A phenylalanine sits on a strand at the heart of this site, flanked by tyrosines, with acidic loops and a group of helices completing the surface. The target is a bacterial large polyvalent protein associated domain-containing protein, and the binder is a 70-residue minibinder.

Target sequence: MTTLTVGQYLTSSNNERASADQENAGLLTTATESNTTKLAAKNIRILLKKHFPGVKFSVRMRDYNALYVSWTDGPTKEAVEAITDKFEEGSVNSMEDIYEYNITGFHRVYGGVKYLFCSRDLTDALIAESIELLRKEYGETTIPADVTLEAYKSGALAGRGHDRFTWGLATQIRINAGKVDKSSR

Starting binder: DNKPVYRFRQRDANSKNPPEVALTKKEVRELAERYKKHGYPRLELYDIFKYANKKYKEEGYPNLELISIN

A model of the two together, with the target as the first chain:
Amino acid sequence: MTTLTVGQYLTSSNNERASADQENAGLLTTATESNTTKLAAKNIRILLKKHFPGVKFSVRMRDYNALYVSWTDGPTKEAVEAITDKFEEGSVNSMEDIYEYNITGFHRVYGGVKYLFCSRDLTDALIAESIELLRKEYGETTIPADVTLEAYKSGALAGRGHDRFTWGLATQIRINAGKVDKSSR
Amino acid sequence: DNKPVYRFRQRDANSKNPPEVALTKKEVRELAERYKKHGYPRLELYDIFKYANKKYKEEGYPNLELISIN
Repeated sequence: MTTLTVGQYLTSSNNERASADQENAGLLTTATESNTTKLAAKNIRILLKKHFPGVKFSVRMRDYNALYVSWTDGPTKEAVEAITDKFEEGSVNSMEDIYEYNITGFHRVYGGVKYLFCSRDLTDALIAESIELLRKEYGETTIPADVTLEAYKSGALAGRGHDRFTWGLATQIRINAGKVDKSSR
Repeated sequence: DNKPVYRFRQRDANSKNPPEVALTKKEVRELAERYKKHGYPRLELYDIFKYANKKYKEEGYPNLELISIN
């Protein structure tokens, strides 16, 4: 990069991002905080409450530069990330696997964080539902009756495969459970 | 160099033996060298987490937690 990589991108991105987020102007806090991560955490809580009002989120700051967002069942991880991603000050470069900053006008106005981690915990009920959805979709030959919540929890499904599932049955159950949306009250 | 250094598991609410994945000594060293080449002399634990989560998301492990560092 040339002389002021962050400075160059910030100037161009600040104007575009701030304009694009006019909807947020009356909703999100713009307080001048010395800790941009605290401001980001506050605004993340506001947005998550707006989009998923019945869901309890934990938003915790660690080490002044990291945020952990966690919840149980509720919206999919992808749906939450669609809201929280804009608070990340960078991402891992797909070609070089290094973290690269991309600080924008949104971050300057509404806060940003270097490291954002979203984590969805899945209940027994949601996992059981996922197993039944899989059985309905693929049939009892592919997902026999002994594929149960109890088998999943005990680890009995570890290593159990099927030609239709790249990573095996236990992993497929987890992947499918992650796609089940419970954001409705 | 194929020895695991960072071990992770898929965060599962309710599985007794969740699948484990790892980053090897070679992978961590190569990652650190790439960081150094781009002007970042320290590879931080959060950078390792971000790398592991990205690498293993495509293998169905989108929600890793650290088990151990060797």

The structures and binding changes here are all computed predictions, with nothing measured at the bench. At the start, the binder's second helix lies across that phenylalanine, F117, and the nearby Y115. Its first helix meets target residues E96 to Y99, and the loop after its first strand reaches target Y152 and K153. Each candidate is made from the incumbent, the best design so far.

The K50D variant is predicted to lose much of its affinity. Binder K50 forms a salt bridge with target E88, lies against Y115 and F117, and hydrogen bonds to the L116 backbone. With aspartate, the binder cannot be placed reliably, probably because a short acid cannot span that surface and would repel E88.

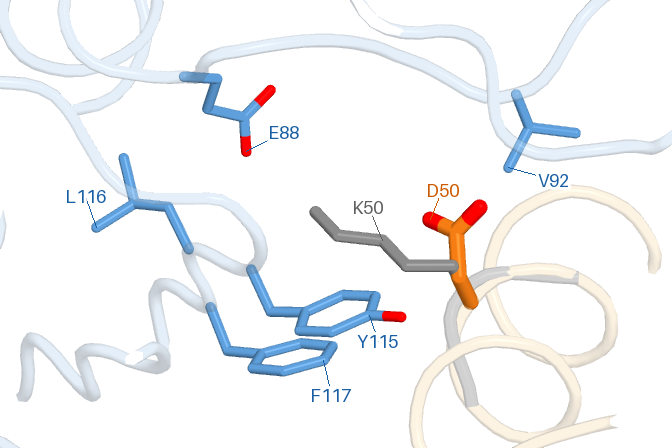
K50D laid onto the earlier pose near target E88, Y115, L116 and F117, with the old side chain gray, the new one orange and target residues blue. Throughout, dashed lines are the polar contacts of just the one model drawn; only those that persist from model to model count as bonds in the text.

Y40L+E44Q+Y61S destabilizes the modelled complex. Binder Y40 and E44 only graze target Y99 and Y115, respectively, while binder Y61 rests against target R174. Losing the aromatic rings may matter, but this candidate has no dependable pose and the three effects cannot be separated. The starting design stays.

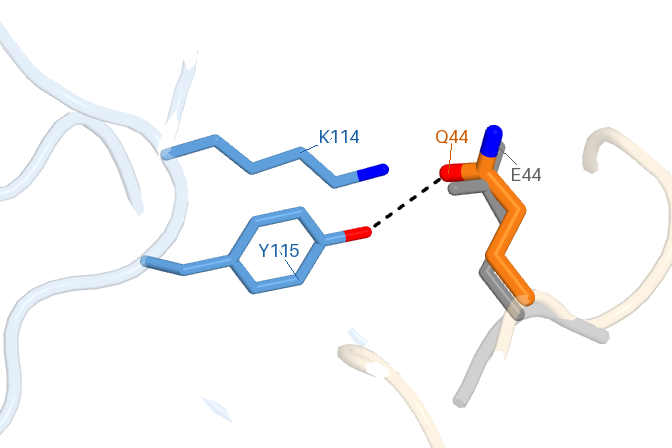
The E44Q mutation beside target K114 and Y115.

S15M is predicted to benefit binding and becomes the incumbent. The loop serine hardly reaches target Y152 and K153, whereas methionine settles against both, suggesting that this patch rewards more nonpolar surface. Elsewhere, binder N63 switches its hydrogen bond from the target's R120 backbone to K77.

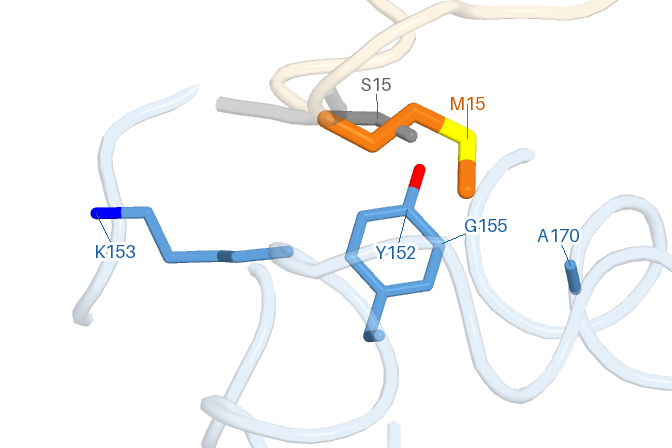
S15M with target Y152, K153, G155 and A170.

The L31R variant is expected to keep about the same affinity, so it is not carried forward. On the first helix, arginine preserves leucine's contact with target D97 and adds a salt bridge. Among other shifts, binder D12 loses its salt bridge to target R174, which may offset the gain.

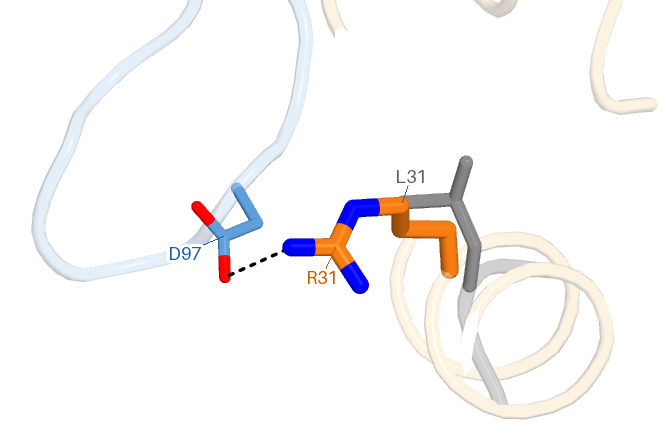
L31R next to target D97.

H38K leaves the modelled complex about as stable as before, and the incumbent stands. This first-helix histidine touches target E96 and I98, while lysine keeps only I98. Binder Y35 also gains contact with target Y99, so the exchange appears roughly even.

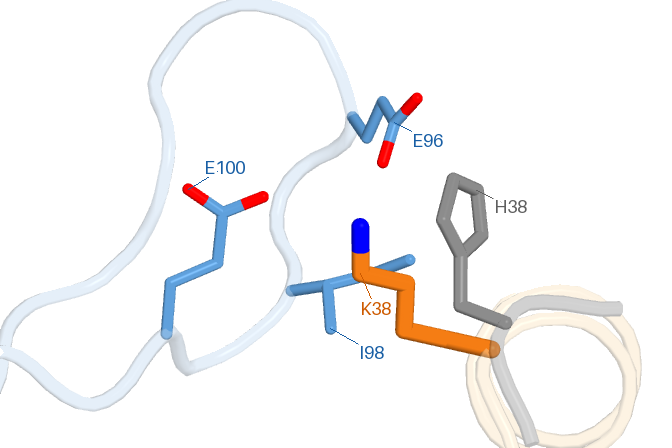
H38K with target E96, I98 and E100.

Applied to the incumbent, E59L is predicted to help binding, and it is kept. The glutamate on the second helix scarcely meets target W167, but leucine packs against it. A nonpolar side chain plausibly suits the indole ring better, enough to outweigh the lost hydrogen bond between binder N63 and target K77.

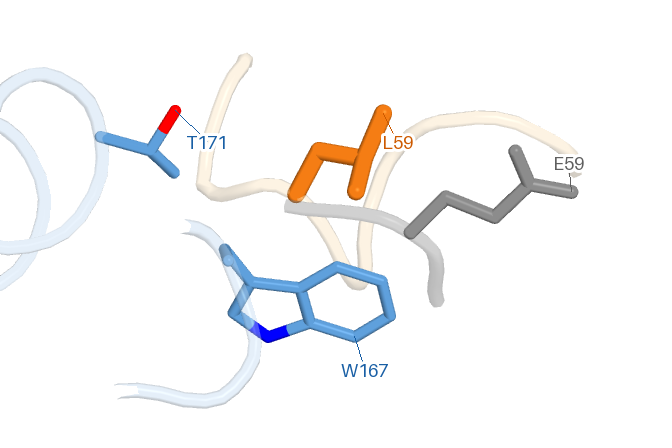
E59L beside target W167 and T171.

The K54I variant should, by prediction, roughly match the incumbent's affinity, and it is set aside. Both side chains lean on target V92 from the second helix, so the lysine's hydrocarbon portion may be what counts. Other contacts trade off: binder K50 picks up target Y99, while binder L31 and R34 lose interactions with target D97.

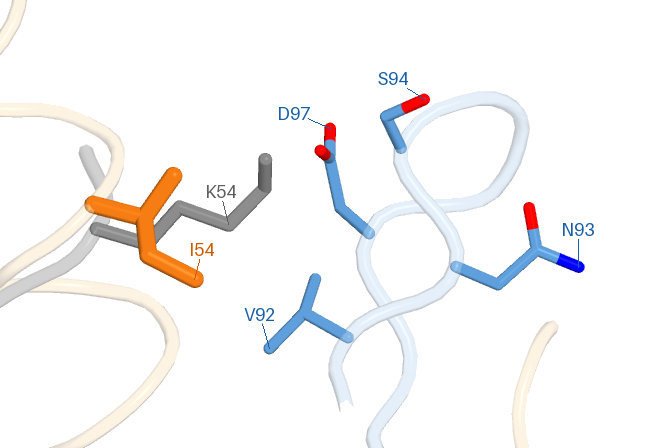
K54I among target V92, N93, S94 and D97.

N14V+M15L+N63D stabilizes the predicted complex and becomes the incumbent. Binder N14 hydrogen bonds to target D124 and the L122 backbone; valine instead nestles among target T123, I127, Y152 and K153. Binder L15 retains the methionine's contact with Y152, and the binder's new D63 forms salt bridges with target K77 and R174. Nonpolar burial and charge pairing are both reasonable explanations, but no single mutation can take the credit.

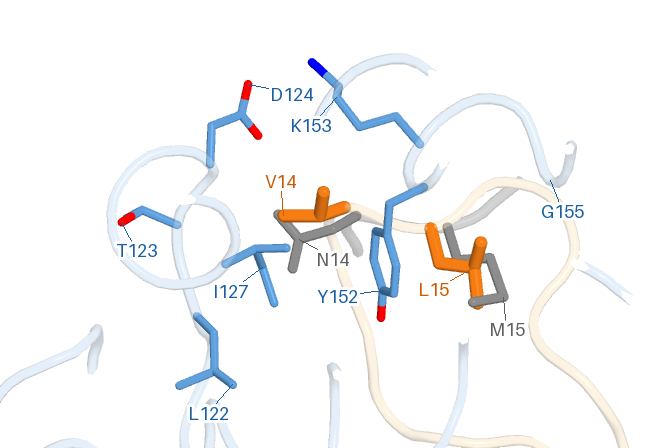
N14V+M15L with target T123, D124, I127, Y152 and K153.

The Y51K variant is computed to lose affinity and is dropped. Lysine keeps this second-helix position against target D97 and even adds a salt bridge. However, the neighboring binder K50 loses its bonds to target E88 and the L116 backbone, which probably costs more than the new charge pair returns.

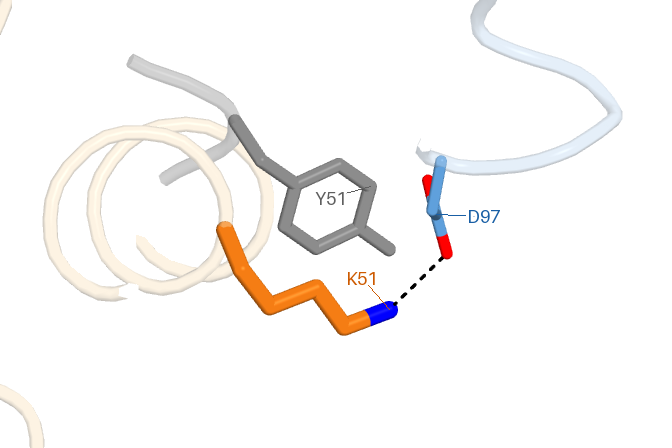
Y51K next to target D97.

G60S makes the modelled complex less stable. The glycine, in the loop just past the second helix, only brushes target W167 and I175. With serine, the backbone hydrogen bonds to target K77, while binder D12 loses its packing against target Y152. These contacts do not clearly explain the decline.

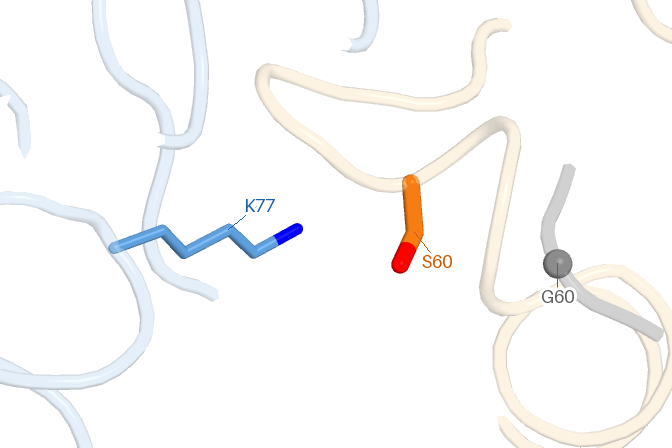
G60S near target K77, with the old binder laid onto the new pose.

At the same position, G60F is predicted to be detrimental to binding. The phenylalanine finds no consistent partner on the target. Since a small polar residue and a large aromatic one both do worse, the loop may depend on glycine's backbone freedom, and G60 stays.

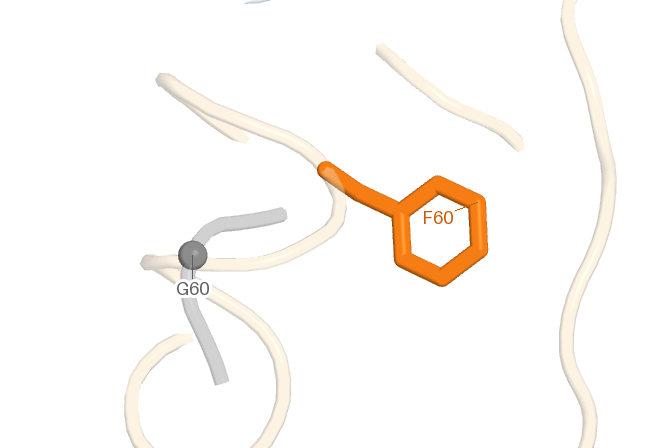
G60F, with the old binder laid onto the new pose and no target residue close enough to draw.

The V14N+E44L+P62L variant is expected to lose a great deal of affinity and is discarded. Back as asparagine, binder position 14 only skims the target patch around I127 and Y152 that valine fills. Binder positions 44 and 62 make marginal contact both before and after, and binder R11 and D12 also lose packing. Removing the valine is the most visible suspect, though this candidate does not isolate it.

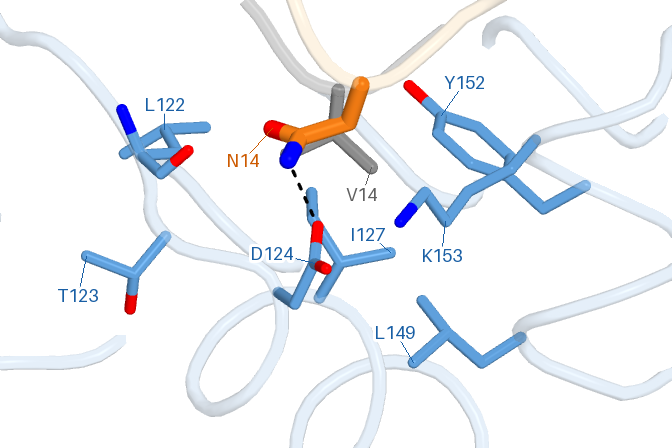
V14N with target T123, D124, I127, Y152 and K153.

P62D stabilizes the computed complex and is carried forward. The loop proline is barely in reach of target R174, whereas the aspartate's backbone hydrogen bonds to target K77. The backbones of binder E58 and G60 also gain bonds to target W167 and R174, respectively, although binder R11 loses its bond to R174. The benefit may come from the loop settling differently, since the new acid forms no salt bridge.

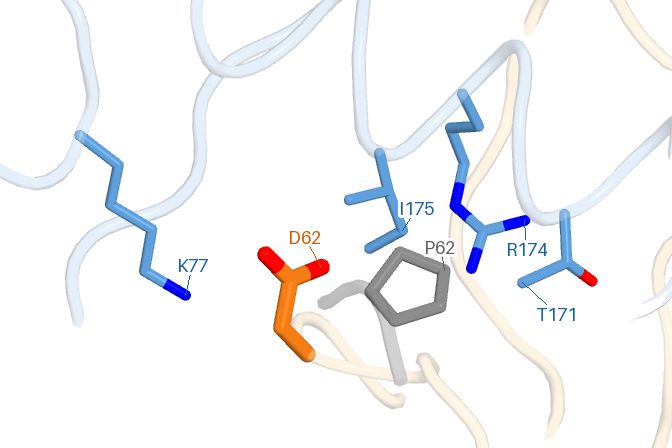
P62D with target K77, T171, R174 and I175.

On this incumbent, D47W is predicted to be severely detrimental to binding and is not kept. Binder D47, on the second helix, rests against target Y115 and hydrogen bonds to it. Tryptophan still bonds to Y115 and reaches target V92, D97 and I98, but the pose shifts, and binder R11, K16 and L31 lose or exchange contacts. The ring seems too bulky to fit without displacing the binder.

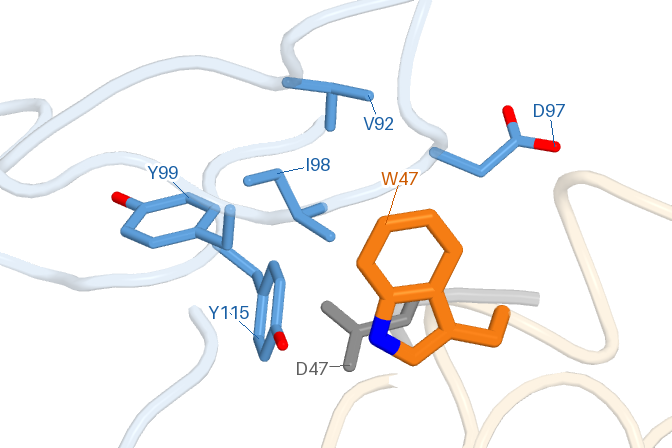
D47W among target V92, D97, I98, Y99 and Y115.

The E58K variant is predicted to retain about the same affinity, leaving the incumbent in place. This second-helix residue hydrogen bonds to target W167 through its backbone in either form, which probably explains why reversing the charge matters so little.

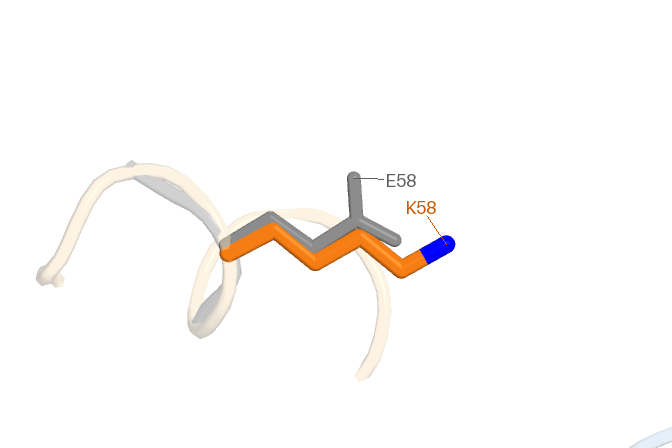
E58K, with no target residue close enough to draw.

The best design overall is the starting binder with N14V+S15L+E59L+P62D+N63D, and its predicted binding is far better than the start's, with a confidently modelled interface.

Final binder: DNKPVYRFRQRDAVLKNPPEVALTKKEVRELAERYKKHGYPRLELYDIFKYANKKYKELGYDDLELISIN

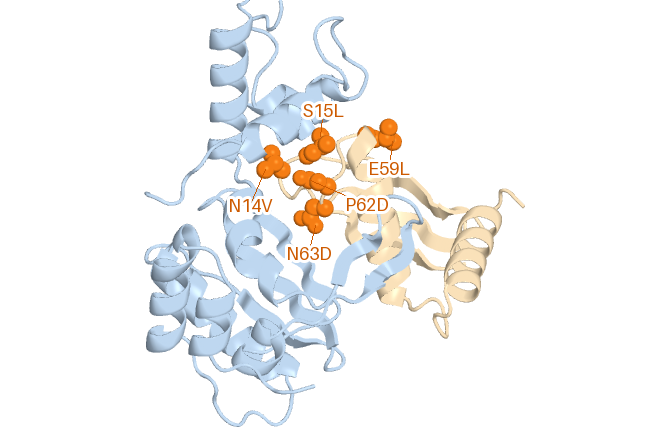
The final complex, with the target pale blue, the binder pale orange and the side chains that differ from the start as orange spheres.

The predictions favor a binder whose second helix covers the target's aromatic strands. Binder Y46 and F49 supply rings against target F117, the compact binder D47 meets target Y115, and the long, positive binder K50 reaches target E88 and the L116 backbone. Alongside, binder R34, Y35, H38 and Y51 hold the target's E96 to Y99 stretch. At the edges, the favored designs carry nonpolar side chains at binder positions 14 and 15 for the target's Y152 patch, and leucine at 59 near target W167. They keep glycine at 60 and place aspartates at 62 and 63, near target K77 and R174. In the final model, though, binder L59, G60 and D62 bond through their backbones and binder D63 engages target S119, so loop shape may matter as much as side-chain chemistry.

The predictions argue against an acid at binder position 50, a bulky ring at 47, lysine at 51 and replacing G60. Positions 31, 38, 54 and 58 tolerate the mutations tried without improving, and an added salt bridge to target D97 brings no predicted gain. An extra contact appears worthwhile only when it leaves the binder's pose and its K50 anchor intact.